# Substitutions in a minibinder against a Chloroflexota hemerythrin

The target was a hemerythrin from a Chloroflexota bacterium, possibly a single domain of the protein. The site was a helical surface on which many acidic side chains lay beside a hydrophobic patch.

Target sequence: MSPPVMFGRRLASGPVRTQGEESRMDAITLLKEDQQKAKTLMTEVAATTERGVKTREQKWTKLLKGLTIHENIEEEIFYPALAQHPKAKDIVLEALEEHHLVDDIVEQLKDTPFDDEHWAAKFKLTKENVEHHIEEEETEMFKISRQVFTTDELEELGASMEASKAGR

Starting minibinder, 87 residues: MEELERLYRLLSEKLEEAIRAKAAAERGGGAAKKEYLRVMIELFALPRQSRKALIRVKVSGDDSEEAREIKRKFKELREEFVALIKS

Predicted starting complex, target first:
Amino acid sequence: MSPPVMFGRRLASGPVRTQGEESRMDAITLLKEDQQKAKTLMTEVAATTERGVKTREQKWTKLLKGLTIHENIEEEIFYPALAQHPKAKDIVLEALEEHHLVDDIVEQLKDTPFDDEHWAAKFKLTKENVEHHIEEEETEMFKISRQVFTTDELEELGASMEASKAGR
Amino acid sequence: MEELERLYRLLSEKLEEAIRAKAAAERGGGAAKKEYLRVMIELFALPRQSRKALIRVKVSGDDSEEAREIKRKFKELREEFVALIKS
Repeated sequence: MSPPVMFGRRLASGPVRTQGEESRMDAITLLKEDQQKAKTLMTEVAATTERGVKTREQKWTKLLKGLTIHENIEEEIFYPALAQHPKAKDIVLEALEEHHLVDDIVEQLKDTPFDDEHWAAKFKLTKENVEHHIEEEETEMFKISRQVFTTDELEELGASMEASKAGR
Repeated sequence: MEELERLYRLLSEKLEEAIRAKAAAERGGGAAKKEYLRVMIELFALPRQSRKALIRVKVSGDDSEEAREIKRKFKELREEFVALIKS
């Protein structure tokens, strides 16, 4: 649906900004925003120590929830659509392998106590692999995505991913 | 293991459906291509459930014949999934 005012009251007083906001939420913008939040949270988790277990647990839990939702919308919505295009098949398969690697490390981290001396090392591996994955998407995958998707398609994908996140 | 066996059958069936839908889309019009995309979306969603369960089997150290067989079966399905994407 193009403008949000079709069947309801609208806040029309001359300029209407709601259409601009709808246009700005394409798939790439949404994914980049998630990835920036993840980078910030990873920095915060990395700064915790074994002496601050409650803080470490709180920040880790928030990061894990965000990463899980982010991987879900990529694998369930963005990647299948992107994989329809020949230029994107290899980068989608690579990204899936990177998700596998992150998931493997994350499952091991869940079994490691927050005050364990190995927790920080395992989280460092998590952070490094997530950062590598983010870098590959922002330098290659999203570039290819802009070449193969129209603006309208990116906005439709963004709307689908946003709806999926809200239902979580 | 019951959950993994169920997921294996579900993923195997969806992969077969995707192979057929891809063939139809290569010869068909817009409706066939739209159906293929719908099936691919469903196919992409299924591996996450099995991936986490398989990691838990690996971490548990279960080396029974049943665990080895299910891991081998999923490895074969993953190879078929990759081949479908690349084809």

The target's acidic residues included Glu71, Glu75, Asp103, Asp104 and Glu107, while Tyr79, Pro80, Val92, Leu93 and Leu96 supplied nonpolar surface. The binder faced them mainly with its second and third helices. Each candidate was made from, and compared with, the best design so far, called the template. All structures and binding outcomes here came from computation, not experiment.

## 1. M40Q and F44L

With M40Q and F44L, both in helix 2, computed binding went down sharply. Binder Phe44 had rested against target Tyr79, Pro80 and Val92, whereas Met40 had only grazed target Pro80 and Gln84. The candidate could not be placed reliably on the target. Removing an aromatic ring from a nonpolar patch seemed the likelier cause, though neither substitution was tested alone. The starting design remained the template.

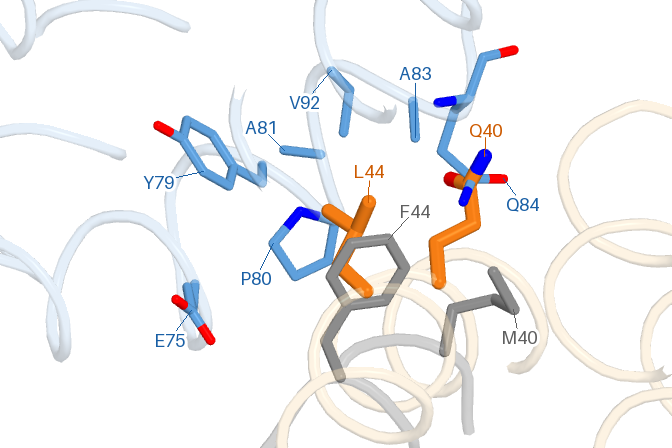
F44L and M40Q, overlaid on the template's pose near target Tyr79, Pro80 and Gln84, with old side chains gray, new ones orange and target residues blue. Throughout, dashed lines are the polar contacts of just the one model drawn; the description keeps to bonds found in a majority of the models.

## 2. R51L and F81L

R51L in helix 2 and F81L in helix 3 were predicted to diminish binding greatly and were dropped. Binder Arg51 had formed salt bridges with target Glu75 and Asp103 and a hydrogen bond with His100, and binder Phe81 had lain against target Leu96. Leucine would put a nonpolar group beside carboxylates at the first position and offer less surface at the second. Either could have mattered, and no dependable model of the complex emerged to distinguish them.

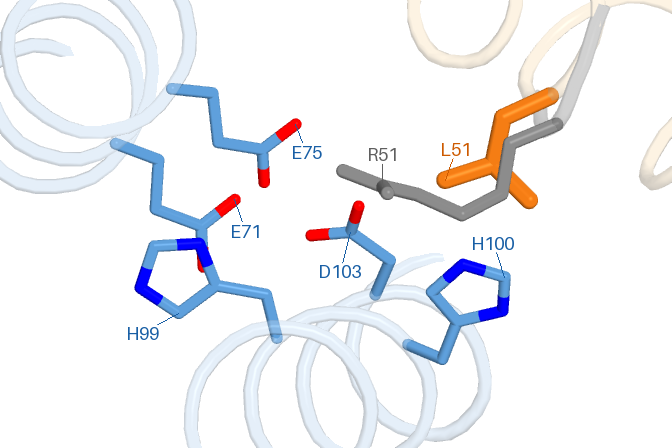
R51L, overlaid on the template's pose beside target Glu75, His100 and Asp103.

## 3. I41Q and R78Y

Computed binding went up with I41Q in helix 2 and R78Y in helix 3. Binder Gln41 touched target Pro80, as isoleucine had. Binder Tyr78 replaced arginine's salt bridge to target Glu97 with a hydrogen bond and still leaned on target His100, though without hydrogen bonding to it. Tyrosine plausibly suited this spot by combining a flat ring with a polar tip, but the gain could not be assigned to one substitution. Binder Leu37, Phe44 and Arg48 also gained packing, and this candidate became the template.

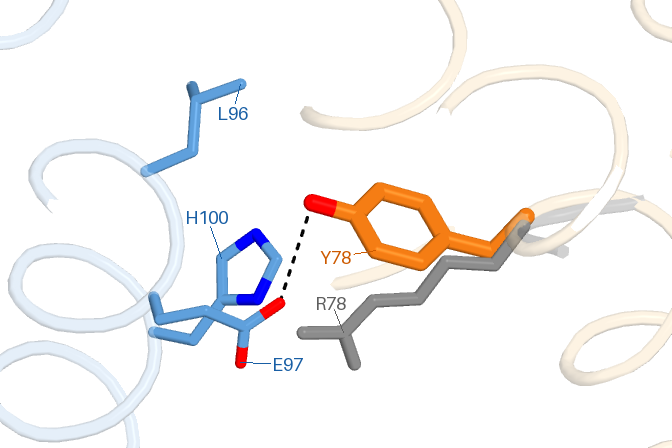
R78Y with target Leu96, Glu97 and His100.

## 4. K22L and Y36W

Pairing K22L in helix 1 with Y36W in helix 2 sent computed binding down, so the template stood. Binder Leu22 removed a positive charge from near target Lys89 but made no lasting contact of its own. Binder Trp36 met target Gln84 just as tyrosine had. The cost may have been indirect, since binder Ala45 lost its contact with target Glu76, and binder Ile55 its contact with target Asp103.

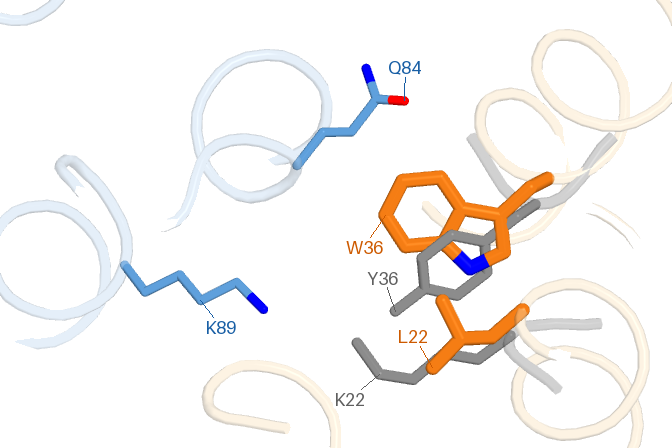
Y36W and K22L with target Gln84 and Lys89.

## 5. L37V and R48K

L37V and R48K, both in helix 2, were predicted to diminish binding and were not kept. Binder Leu37 had spanned target Pro80, Ala81 and Gln84, but the shorter valine reached only Gln84. Binder Lys48 retained salt bridges to target Glu71, Glu75 and Asp103, yet lacked arginine's packing and its hydrogen bond to target Asn72. Binder Arg51 also lost its salt bridges. Conserving hydrophobicity and charge was apparently not enough when side-chain reach and shape changed.

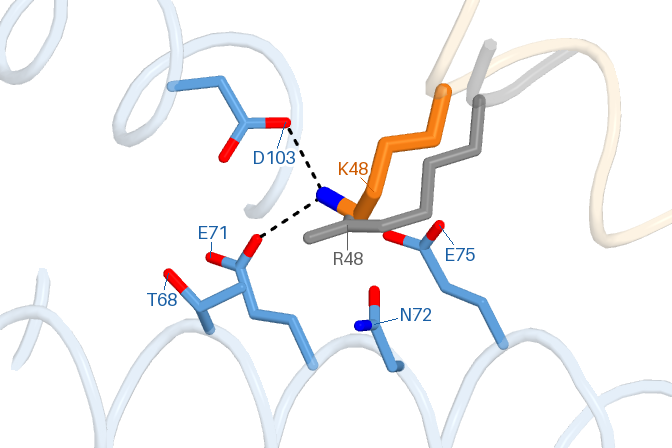
R48K among target Glu71, Asn72, Glu75 and Asp103.

## 6. A45Y and I85V

For A45Y in helix 2 and I85V in helix 3, computed binding went down, leaving the template unchanged. Binder Tyr45 touched target Glu76, as alanine had. Binder Val85 kept the backbone hydrogen bond to target Lys89 and the contact with Leu93, but stopped packing against Lys89. Despite some new contacts elsewhere, binder Phe44 and Arg51 both lost interactions with target Glu75, suggesting that the bulky tyrosine may have disturbed the seating of helix 2.

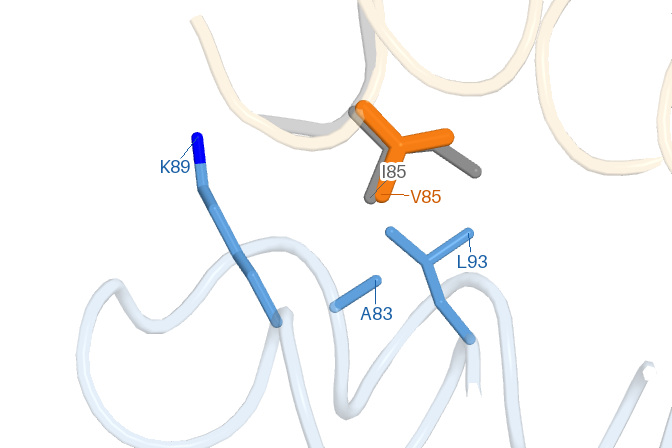
I85V with target Ala83, Lys89 and Leu93.

## 7. L37F and Y78F

L37F in helix 2 and Y78F in helix 3 left computed binding about level, and the template was retained. Binder Phe37 covered target Pro80, Ala81 and Gln84 like leucine, consistent with room there for a large hydrophobic group. Binder Phe78 lacked the hydroxyl that had bonded to target Glu97 and held no persistent contact. Some packing elsewhere also disappeared, so the contacts did not explain the unchanged result.

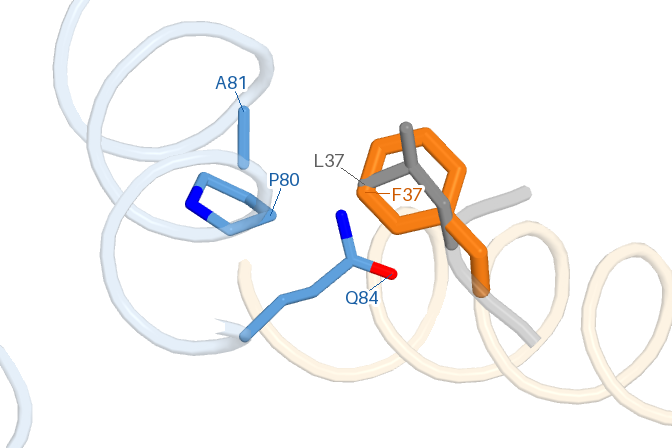
L37F against target Pro80, Ala81 and Gln84.

## 8. A45P and I85V

A45P in helix 2 and I85V in helix 3 were predicted to boost binding, and both entered the template. Binder Pro45 stayed against target Glu76, while binder Val85 again held target Leu93 and the backbone hydrogen bond to Lys89. Binder Arg48 shifted its packing from target Glu71 to His100 and Asp103, and binder Arg51 traded a salt bridge with target Glu75 for one with Asp104. This candidate differed from candidate 6 only at position 45, so proline was favored over tyrosine there, perhaps for its compactness.

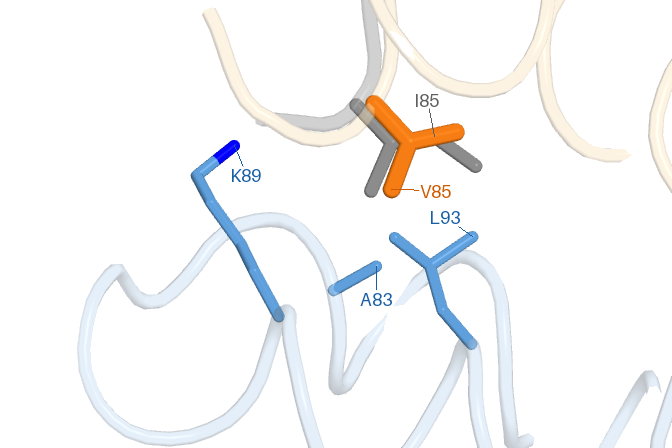
I85V beside target Ala83, Lys89 and Leu93.

## 9. P45A and P47E

When P45A and P47E replaced two prolines in helix 2, computed binding went up. The restored binder Ala45 still touched target Glu76. Binder Pro47 had scarcely reached target His100, whereas Glu47 hydrogen bonded to it, despite lying near the like charge of target Glu75. Binder Phe44 regained contact with target Glu75, and binder Arg48 packed against target Glu71 and Asn72. The new bond or a more regular helix could have contributed, since proline cannot donate a backbone hydrogen bond. Both substitutions were carried forward.

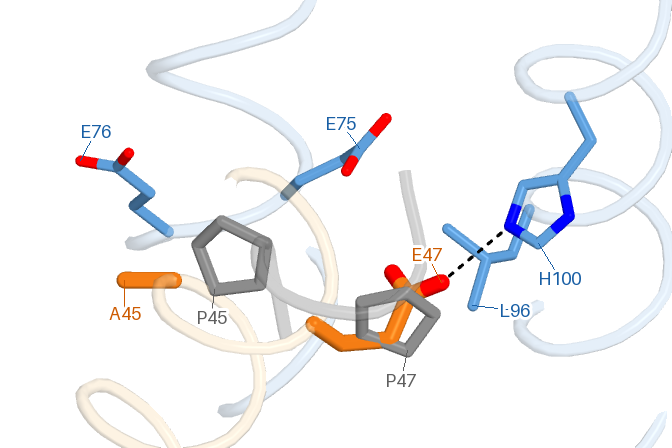
P47E and P45A with target Glu75, Glu76 and His100.

## 10. I55R and V59H

I55R and V59H, late in helix 2, drove computed binding far down and were discarded. Binder Ile55 had lain across target Asp103 and Glu107, with binder Val59 also touching Glu107. The new Arg55 formed a salt bridge with target Asp104, but His59 found no stable partner. The binder shifted, bringing helix 1 against target Leu93 and breaking the bonds from binder Arg48 to target Asp103 and from binder Tyr78 to target Glu97. The added charge pair apparently could not offset this rearrangement.

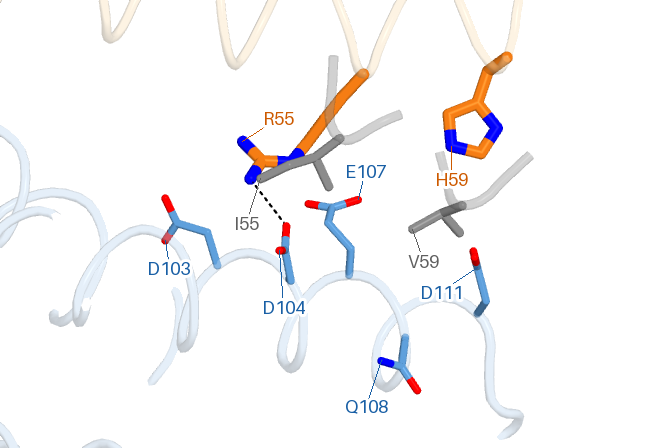
I55R and V59H with target Asp103, Asp104 and Glu107.

## 11. L37E and R51E

The helix 2 substitutions L37E and R51E were predicted to diminish binding severely, and the template stayed. No trustworthy bound arrangement was found. Judging from the old contacts, binder Glu37 would have brought charge to target Pro80 and Ala81, and binder Glu51 would have faced target Glu75 and Asp103. Lost hydrophobic packing and charge repulsion were both plausible causes.

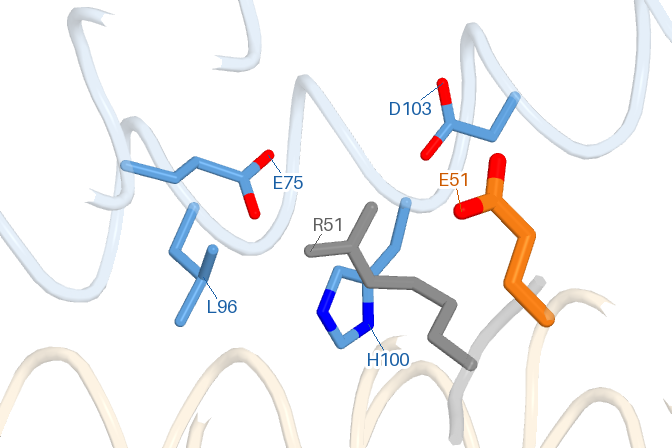
R51E, superimposed on the template's pose near target Glu75, His100 and Asp103.

## 12. L37N and R56M

Computed binding went down steeply with L37N and R56M in helix 2, and neither was adopted. The candidate's position on the target was uncertain. Binder Arg56 had only brushed target Glu107 in the template, so suspicion fell mainly on exchanging binder Leu37, which had covered target Pro80, Ala81 and Gln84, for a polar amide.

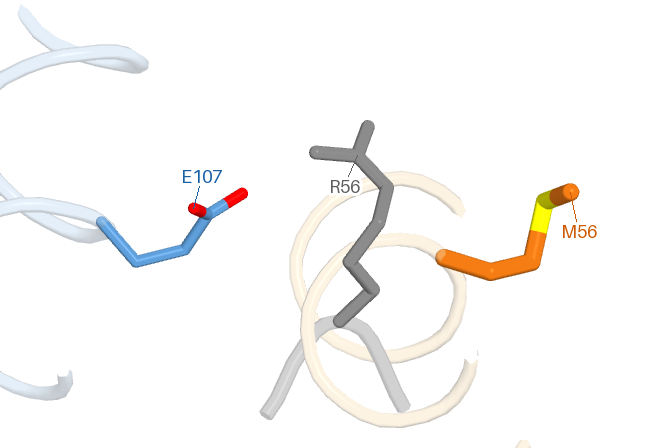
R56M, superimposed on the template's pose beside target Glu107.

## 13. L37T and F44W

Together, L37T and F44W in helix 2 were predicted to diminish binding greatly and were set aside. Both original binder residues had contacted target Pro80 and its neighbors, and the candidate could not be docked with confidence. Threonine may have been too short and polar, or tryptophan too large for the space by target Tyr79 and Val92.

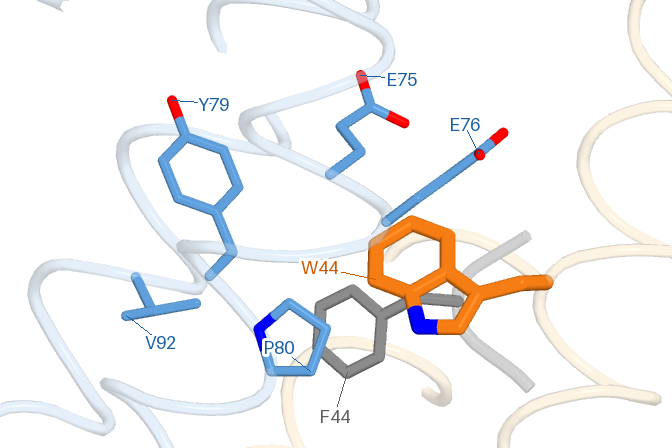
F44W, overlaid on the template's pose near target Tyr79, Pro80 and Val92.

## 14. I55K and K86V

With I55K in helix 2 and K86V in helix 3, computed binding went down, and the template was kept. Binder Val86 preserved the contact with target Leu93. Binder Lys55 gained a salt bridge to target Asp104 but no longer packed against Asp103. As in candidate 10, binder Arg48 lost its bridge to target Asp103, hinting that a long cation at position 55 unsettled neighboring interactions. The hydrogen bond from binder Glu47 to target His100 also vanished.

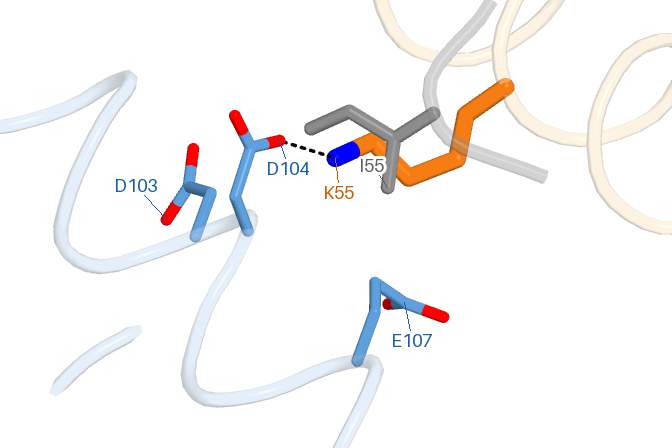
I55K with target Asp103, Asp104 and Glu107.

## 15. F44Y and R48V

F44Y and R48V in helix 2 were predicted to diminish binding and went no further. Binder Tyr44 stayed on target Tyr79 and Pro80 but exchanged Glu75 and Val92 for Leu96. Binder Val48 merely touched target Glu75, giving up arginine's salt bridges and its hydrogen bond to target Asn72. Losing that polar network was a likely cause, although the added hydroxyl at position 44 could also have contributed.

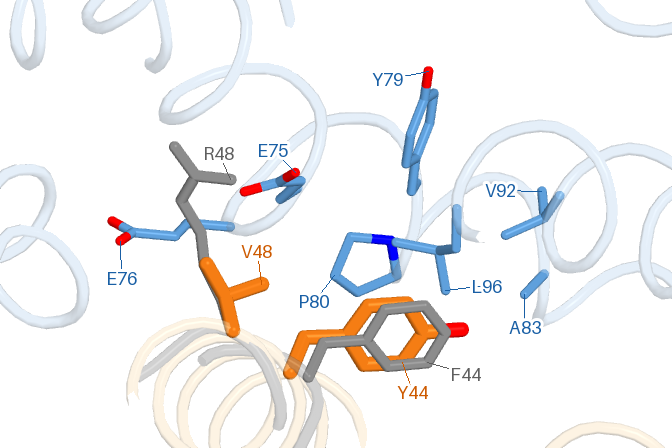
F44Y and R48V with target Glu75, Tyr79, Pro80, Val92 and Leu96.

## 16. R51N and K58R

Computed binding was essentially unchanged by R51N and K58R in helix 2, so the template was not replaced. Binder Asn51 still lay against target His100 but lacked arginine's hydrogen bond to it and the bridges to target Glu75 and Asp103. Binder Arg58 kept lysine's salt bridge to target Asp104, which binder Ile55 now also touched. Either the bridges from position 51 were dispensable in this template, or the changes near Asp104 compensated.

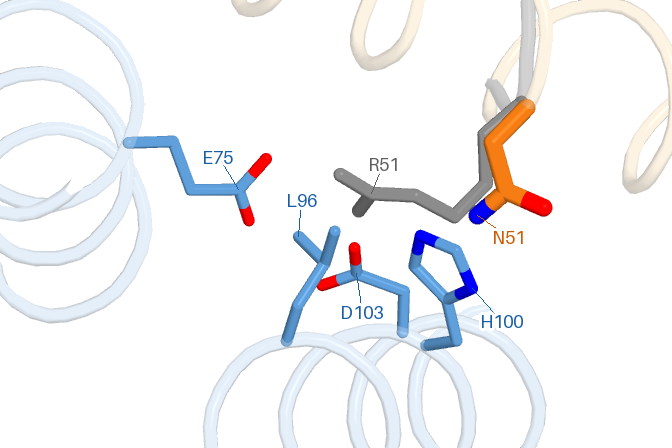
R51N with target Glu75, His100 and Asp103.

## The best design and the target's preferences

Candidate 9 was the best overall, carrying I41Q, P47E, R78Y and I85V. Its predicted binding was far above that of the starting design, and its interface was modelled with confidence.

Final sequence: MEELERLYRLLSEKLEEAIRAKAAAERGGGAAKKEYLRVMQELFALERQSRKALIRVKVSGDDSEEAREIKRKFKELYEEFVALVKS

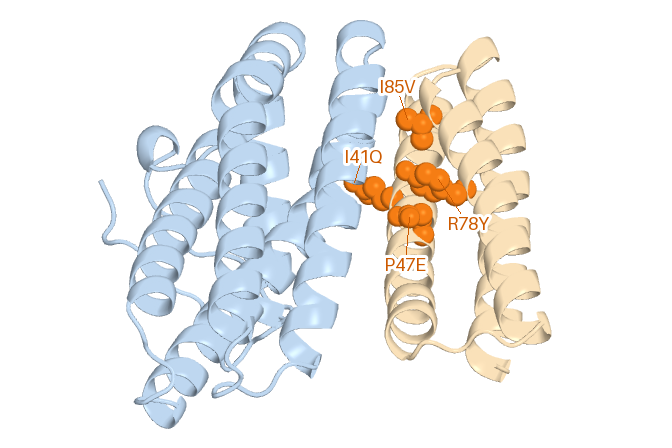
The final complex, with the target pale blue, the binder pale orange and side chains that differ from the start as orange spheres.

Because substitutions came in pairs, most preferences for single positions remained inferences. Around target Pro80, the predictions favored a large hydrophobic residue at binder position 37, leucine or phenylalanine, and phenylalanine at 44. Against target Glu71, Glu75 and Asp103, they favored binder Arg48, which combined charge, hydrogen bonding and packing. Binder position 51 appeared to suit a polar hydrogen bond donor, either arginine or, alongside K58R, asparagine.

The favored design also had a compact residue at binder position 45, binder Glu47 and Tyr78 near target His100, binder Ile55 and Val59 against target Glu107, and a positive charge at binder position 58 for target Asp104. Binder Phe81, Val82 and Val85 covered target Leu96 and Leu93.

The predictions disfavored candidates with short or polar residues at binder position 37, replacements for binder Phe44 or Arg48, tyrosine at 45, or leucine or glutamate at 51. They also disfavored those with lysine or arginine at 55: even on this acidic surface, a new salt bridge did not raise computed binding when existing contacts were lost with it.